Engineer: How can a nanobody grip a surface where acidic side chains, which favor water, lie beside greasy ones that favor burial? The target is an IDEAL domain-containing protein from Clostridiaceae, possibly just one domain of it.

Target sequence: MARKIIKDTKYCQIFSQGKMLDEEYTYCIERIFVKAKDREEIRFSLYKDTVMTPQRYIPRSLDVTEEELIELIKQAIENSVFSKEFIKNLNELLNQKQSKN

Starting nanobody: QVQLVESGGGLVQTGDSLRLSCAASGRTFSANAFGWFRQAPGKERELVAAIDVINDKTYYADFAKGRFTISRDNAKNMLYLRMSSLKPEDTAVYYCAASRFSYLITKASGYRYWGQGTQVTVSS

The two are predicted to dock like this:
């Protein structure tokens, strides 16, 4: 069952992206398949529109498995890395998804 | 920064149609969400319609579904609200809004940039 590949590079295949535009920059969270590791990871990445190249990848990204990401979130909560307002907004966002719209 | 100017409000009759316009300016305009909100006297500002720029997805308040349409013209930097089958209950000041973020797209608190508002009055 073939999944759509948004981009296929030497390092990885990208399957889906959450994006936020900010002027010439695009902030992303992406699901990737890492060829050398033979596994899927979540990538936090940055792209830039330049004169010569639209959406140029800006090295370096953070790539983690979902299990690693959940652990990081737990540690951030336990060590007060996130503000109360951030937690409130995240919780509301997750509840909206469950409400289907 | 983002500058928003609404137009198209006025006095109309029950059943009429009306199109509101919002001119957005700023060449480095980085909005990821646009919305229309309204406020009637004595009431809180409420969502009418919003659009997620990246995903091209629209959101409507229940009272607006089937009667109102939000749309954009990217070339002209314009946001529109087409209102049909207007009722006296639609009488309010209508506000155009923009946000750098879309995670609170249906909530007024998620929008940093607001127009001055345009009055819509629907008579019997």
């Amino acid at each position: 069952m073939a999944r759509k590949i948004i981009k296929d590079t030497k390092y990885c295949q990208i399957f889906s992206q959450g994006k936020m535009l900010d002027e010439e920059y695009t902030y992303c969270i992406e699901r990737i398949f890492v060829k050398a590791k033979d596994r899927e990871e979540i990538r936090f990445s940055l792209y830039k529109d330049t004169v010569m190249t639209p959406q140029r990848y800006i090295p370096r990204s953070l790539d983690v498995t979902e299990e690693e990401l959940i652990e990081l979130i737990k540690q951030a909560i336990e060590n007060s890395v996130f503000s109360k307002e951030f937690i409130k907004n995240l919780n509301e966002l997750l509840n909206q998804k469950q409400s289907k719209n | 920064q983002v500058q928003l100017v609404e137009s198209g409000g006025g006095l109309v009759q029950t059943g009429d149609s009306l199109r509101l316009s919002c001119a957005a300016s700023g060449r480095t305009f980085s909005a990821n969400a646009f919305g229309w909100f309204r406020q009637a006297p004595g009431k809180e500002r409420e969502l009418v319609a919003a659009i997620d720029v990246i995903n091209d997805k629209t959101y409507y308040a229940d009272f607006a579904k089937g009667r109102f349409t939000i749309s954009r013209d990217n070339a002209k930097n314009m946001l529109y609200l087409r209102m049909s089958s207007l009722k006296p209950e639609d009488t309010a000041v209508y506000y155009c809004a923009a946000s750098r973020f879309s995670y609170l797209i249906t909530k007024a608190s998620g929008y940093r940039y607001w127009g001055q508002g345009t009055q819509v009055t629907v008579s019997s």

Analyst: It must cover the greasy groups while giving buried polar atoms new partners. Every structure and binding effect here is computed rather than measured. Numbering is sequential along each chain, not by an antibody scheme, and each candidate is built on and compared with the incumbent, the best design so far.

Engineer: What comes of changing the binder's tyrosine 103 to glutamate and lysine 107 to tyrosine?

Analyst: Both sit in CDR3, where Tyr103 rests against target Asn89 and Lys107 has no steady partner. Computed binding goes down sharply. No reliable bound arrangement emerges; trading an aromatic ring for a charge may be costly, but either substitution could be responsible.

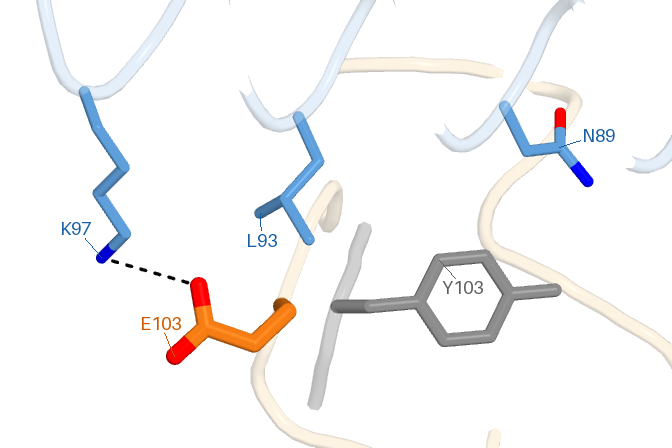
Tyrosine 103 to glutamate, with the old side chain gray, the new one orange, and target Asn89, Leu93 and Lys97 blue. Dashes in these pictures mark polar contacts in a single prediction; some don't hold up in repeat predictions, and the text doesn't count them.

Engineer: And tyrosine 103 to histidine alone, at that same contact with target Asn89?

Analyst: That is a poorer predicted binder, with no dependable placement. Histidine keeps a ring, but a smaller, more polar one that may cover the target helix less well.

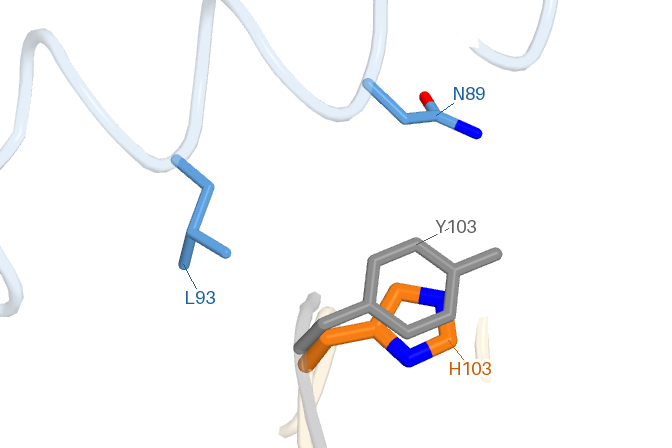
Tyrosine 103 to histidine, beside target Asn89 and Leu93.

Engineer: How about serine 30 to glutamate with lysine 57 to arginine?

Analyst: Ser30 in CDR1 touches target Asp22 and hydrogen-bonds to the backbone of target Glu23; Lys57 in CDR2 makes no lasting contact. The pair is predicted to be very harmful. The binding geometry is uncertain, though this acidic stretch would plausibly repel glutamate.

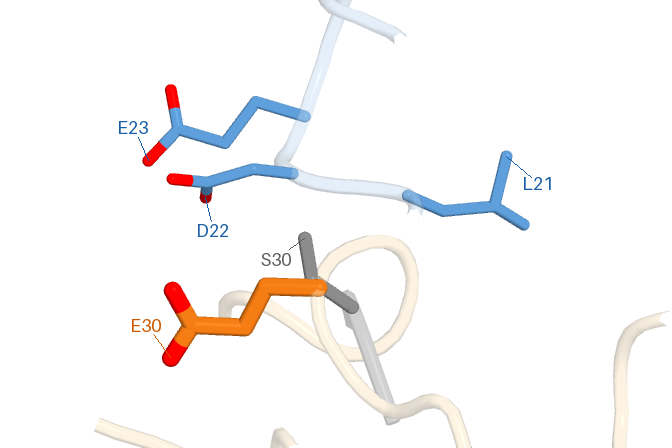
Serine 30 to glutamate, near target Leu21, Asp22 and Glu23.

Engineer: Suppose we change serine 30 to arginine and tyrosine 103 to arginine?

Analyst: These replace the binder's contacts with target Asp22, Glu23 and Asn89. Computed binding goes down steeply, and the complex is poorly defined. Positive charge near the acids apparently cannot offset whatever the two substitutions cost.

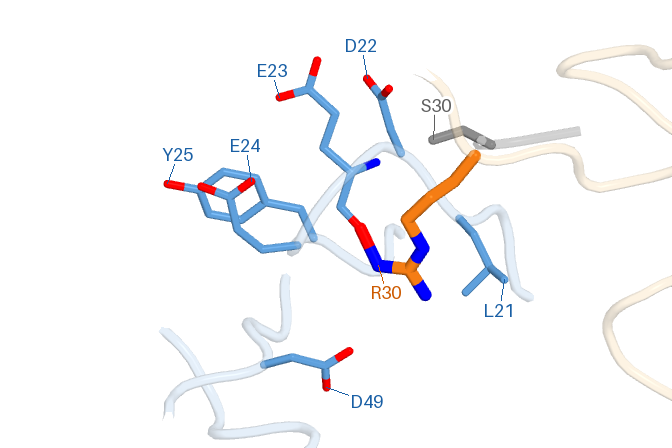
Serine 30 to arginine, with target Asp22, Glu23, Glu24 and Asp49.

Engineer: What about threonine 28 to histidine and arginine 100 to tryptophan?

Analyst: Thr28 in CDR1 leans on target Glu23, and Arg100 in CDR3 forms a salt bridge with target Asp22. This candidate is a much poorer predicted binder. Its contacts are unclear, but tryptophan cannot keep that charge pairing, which may contribute.

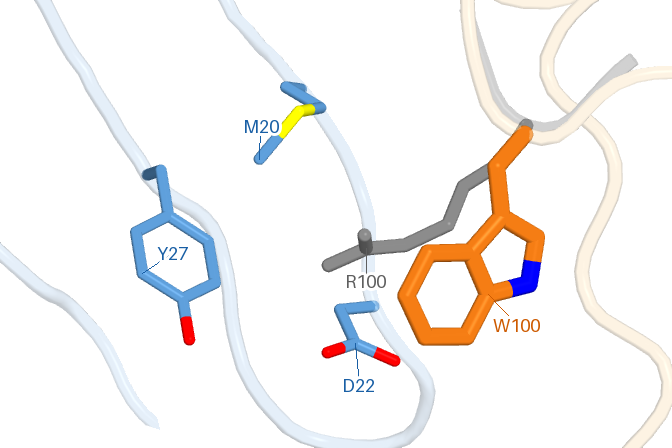
Arginine 100 to tryptophan, near target Met20, Asp22 and Tyr27.

Engineer: And serine 30 to methionine with lysine 107 to glutamine?

Analyst: Of the two, only Ser30 steadily engages the target, at Asp22 and Glu23. Computed binding goes down, with no convincing arrangement. Methionine lacks serine's hydroxyl, so a lost hydrogen bond is one possible cause.

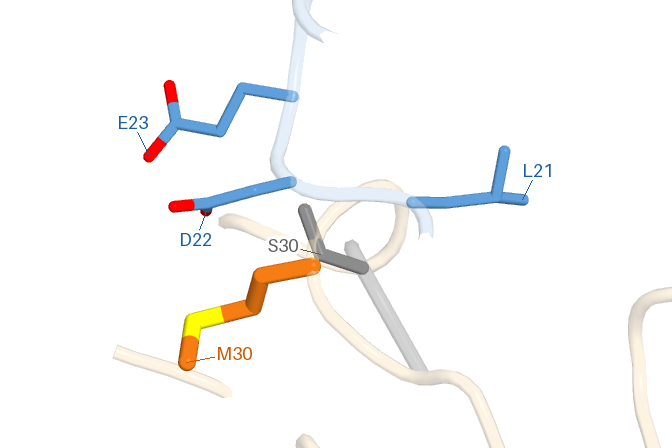
Serine 30 to methionine, beside target Leu21, Asp22 and Glu23.

Engineer: How does serine 30 to lysine fare alongside phenylalanine 101 to tyrosine?

Analyst: Ser30 holds the target backbone at Glu23, while Phe101 in CDR3 lies against target Met20. The combination is predicted to be harmful. Placement is unresolved; lysine may be too long, or tyrosine's hydroxyl may sit badly in a greasy contact.

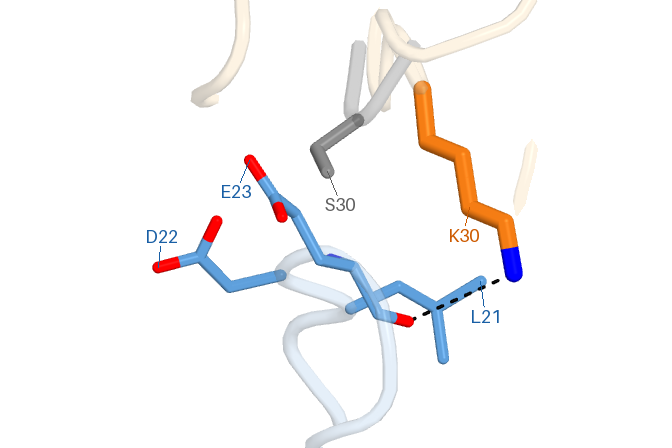
Serine 30 to lysine, with target Leu21, Asp22 and Glu23.

Engineer: What does leucine 104 to isoleucine do?

Analyst: Leu104 in CDR3 only grazes Asn89 and Glu92 on the target helix. The substitution is predicted to be harmless but brings no gain, so the incumbent stays. Ile104 just brushes target Asn89, suggesting that rearranging the same bulk adds no reach.

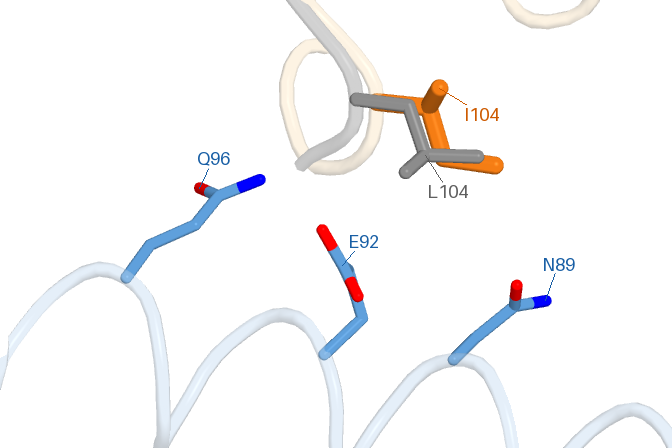
Leucine 104 to isoleucine, near target Asn89, Glu92 and Gln96.

Engineer: And asparagine 32 to methionine with tyrosine 103 to isoleucine?

Analyst: Asn32 in CDR1 touches target Leu21 and hydrogen-bonds to its backbone; Tyr103 meets target Asn89. Computed binding goes down a long way. No trustworthy complex results, and losing the amide, the ring or both could explain it.

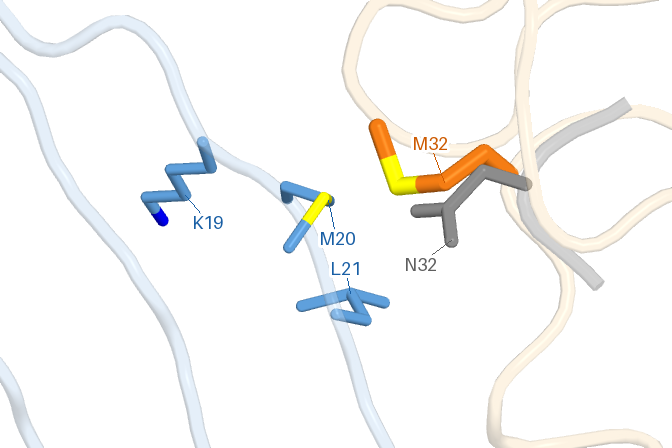
Asparagine 32 to methionine, beside target Lys19, Met20 and Leu21.

Engineer: What if tyrosine 103 to arginine accompanies lysine 107 to tyrosine?

Analyst: Tyr103 has target Asn89 as its partner, while Lys107 has no regular one. The candidate is a far poorer predicted binder, without a settled position. Every replacement of Tyr103 so far accompanies a loss, hinting that its large ring matters.

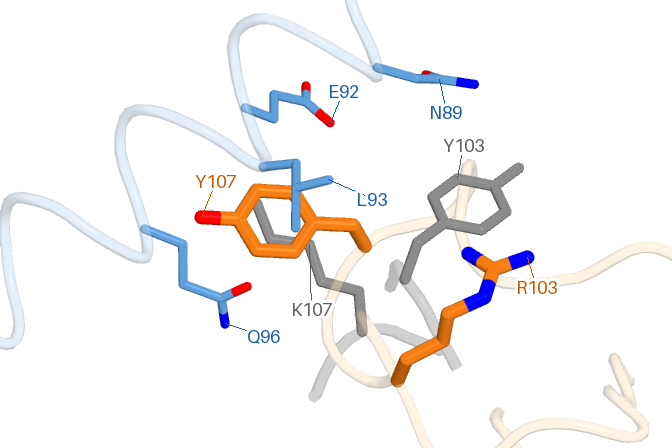
Tyrosine 103 to arginine and lysine 107 to tyrosine, with target Asn89, Glu92, Leu93 and Gln96.

Engineer: How about leucine 104 to phenylalanine, where leucine skims target Asn89 and Glu92?

Analyst: Computed binding goes up, and this becomes the incumbent. Phe104 lies across target Asn89, Glu92, Leu93 and Gln96, probably because a broad ring spans helical turns that leucine and isoleucine hardly reach. Binder Lys107 also gains a salt bridge with target Glu92, while binder Tyr103 leaves target Asn89.

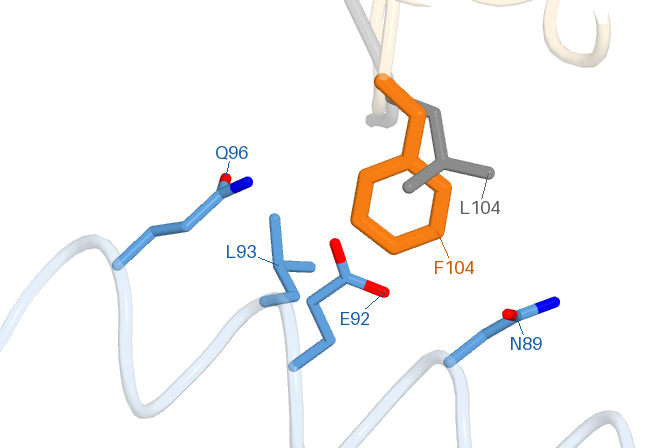
Leucine 104 to phenylalanine, with target Asn89, Glu92, Leu93 and Gln96.

Engineer: What follows from serine 30 to threonine and isoleucine 54 to valine?

Analyst: Ser30 touches target Asp22 and Glu23, bonding to the latter's backbone; Ile54 in CDR2 rests on target Lys19 and Leu21. The pair is predicted to be helpful and is carried forward. Thr30 keeps the hydrogen bond and touches target Leu21 and Asp22, while Val54 retains isoleucine's partners. The fit may be snugger, but neither substitution can be credited alone.

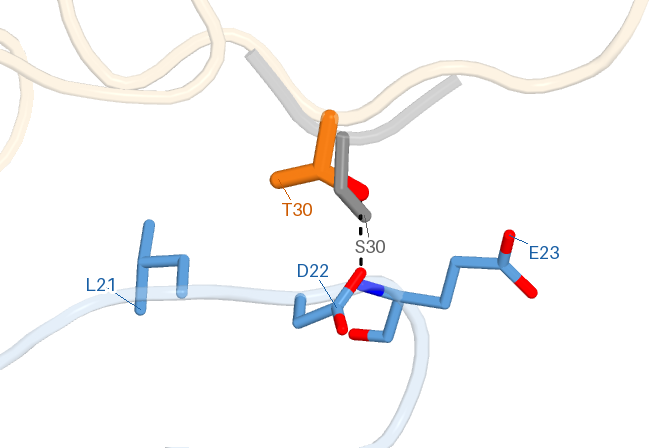
Serine 30 to threonine, near target Leu21, Asp22 and Glu23.

Engineer: And tyrosine 103 to asparagine?

Analyst: In this incumbent, Tyr103 sits against target Leu93. The result is a poorer predicted binder. Asn103 finds no lasting contact, presumably being too short and polar to cover that leucine.

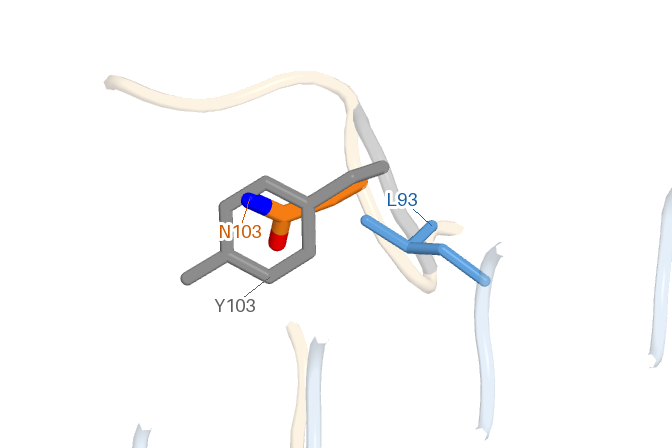
Tyrosine 103 to asparagine, beside target Leu93.

Engineer: What about phenylalanine 29 to arginine with threonine 30 to serine?

Analyst: Phe29 in CDR1 has no stable partner; Thr30 meets target Leu21, Asp22 and the Glu23 backbone. Computed binding goes up, giving a new incumbent. Arg29 forms a salt bridge with target Asp49 and lies against target Glu23, with hydrogen bonds involving both backbones. Ser30 hydrogen-bonds to target Asp22 and Glu23, and binder Arg27 now pairs with that aspartate and touches that glutamate. Charge matching is a likely reason, though arginine's effect is not separated from serine's return.

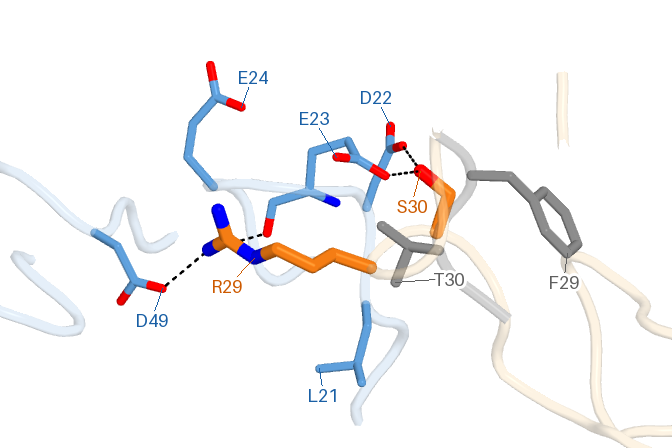
Phenylalanine 29 to arginine and threonine 30 to serine, with target Asp22, Glu23 and Asp49.

Engineer: How does valine 54 to glutamate fare, where valine touches target Lys19 and Leu21?

Analyst: It is predicted to be very harmful, leaving no credible bound geometry. Although the lysine offers an opposite charge, this contact probably depends on its hydrocarbon stem and the leucine, which suit valine or isoleucine.

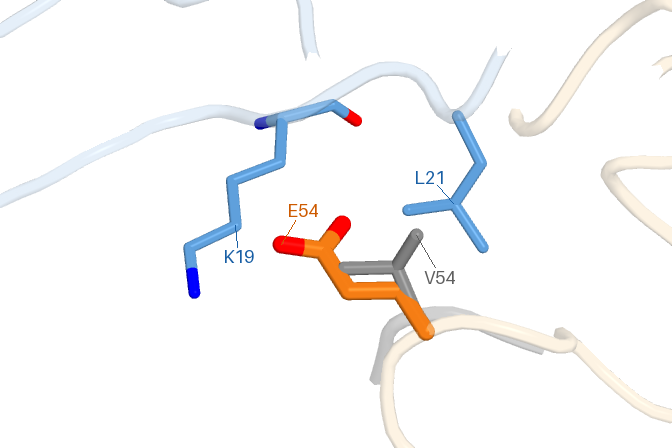
Valine 54 to glutamate, laid onto the earlier design's pose beside target Lys19 and Leu21.

Engineer: And asparagine 32 to arginine?

Analyst: Asn32 nestles against target Met20 and Leu21, bonding to the latter's backbone. Computed binding goes down heavily. The new contacts cannot be assigned, but arginine is probably too long for this close approach to the strand.

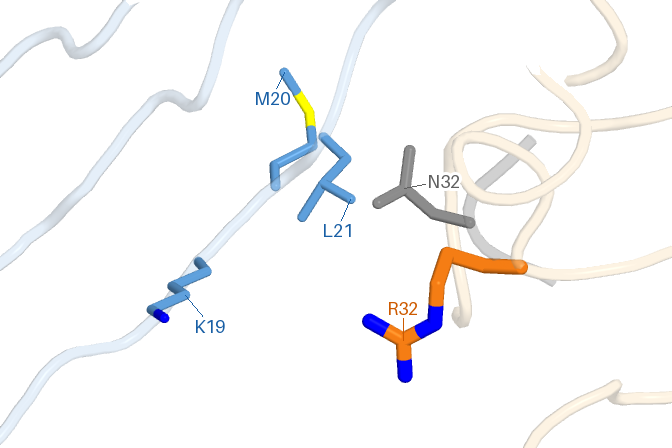
Asparagine 32 to arginine, near target Lys19, Met20 and Leu21.

Engineer: What happens with arginine 27 to tryptophan and arginine 29 to tyrosine?

Analyst: These arginines pair with target Asp22 and Asp49 respectively, and both touch target Glu23. The candidate is a much poorer predicted binder. Trp27 has no steady contact, Tyr29 only skims target Leu21, Asp22 and Glu23, and binder Ser30 trades its earlier hold on target Glu23 for a bond to its backbone. Neutral rings seem unable to replace the charges here.

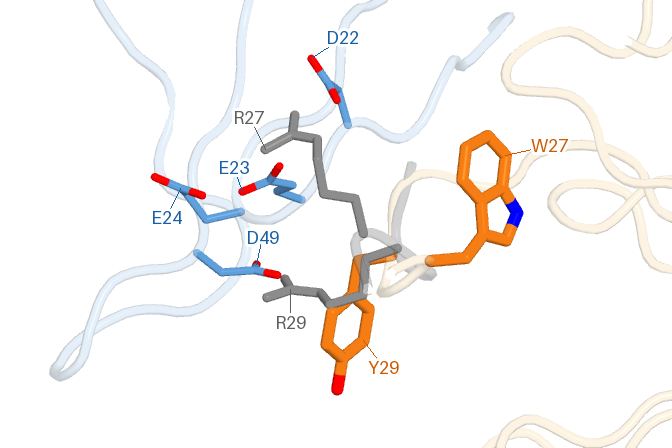
Arginine 27 to tryptophan and arginine 29 to tyrosine, with target Asp22, Glu23 and Asp49.

Engineer: And asparagine 32 to glutamine with phenylalanine 104 to glycine?

Analyst: Asn32 contacts target Met20 and Leu21, and Phe104 covers the target helix. Together the substitutions are predicted to be very harmful. Gln32 still touches target Met20 and bonds to the target backbone at Lys19 and Leu21, but Gly104 holds nothing. Binder Lys107 loses its salt bridge, and binder Lys57 approaches the like charge of target Lys100. The missing ring is the likelier cause, though it is not isolated.

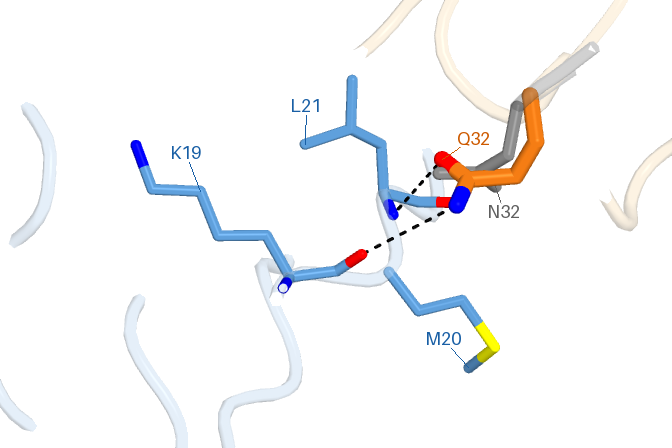
Asparagine 32 to glutamine, beside target Lys19, Met20 and Leu21.

Engineer: Which design comes out best overall?

Analyst: The incumbent carrying phenylalanine 29 to arginine, isoleucine 54 to valine and leucine 104 to phenylalanine. It is a far better predicted binder than the start, with a confidently modelled interface.

Final sequence: QVQLVESGGGLVQTGDSLRLSCAASGRTRSANAFGWFRQAPGKERELVAAIDVVNDKTYYADFAKGRFTISRDNAKNMLYLRMSSLKPEDTAVYYCAASRFSYFITKASGYRYWGQGTQVTVSS

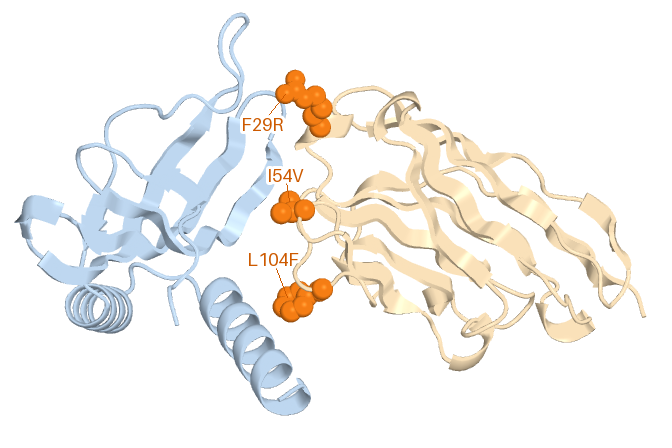
The final complex, target pale blue and binder pale orange, with side chains that differ from the start as orange spheres.

Engineer: So what does this target want from a binder?

Analyst: At the target's acidic patch of Asp22, Glu23 and Asp49, the predictions favor arginines at binder positions 27 and 29, with a small hydroxyl side chain at 30. Along the target strand from Lys19 to Leu21, they favor binder Asn32 for backbone hydrogen bonding, with Val54 and Phe101 supplying nonpolar contact. On the target helix they favor the binder's aromatic Tyr103 and Phe104, with Lys107 pairing with target Glu92.

They disfavor glutamate at binder position 54, arginine at 32 and smaller polar residues at 103. Long side chains at 30, aromatics at 27 and 29, and glycine at 104 also look best avoided, although that evidence comes from paired substitutions.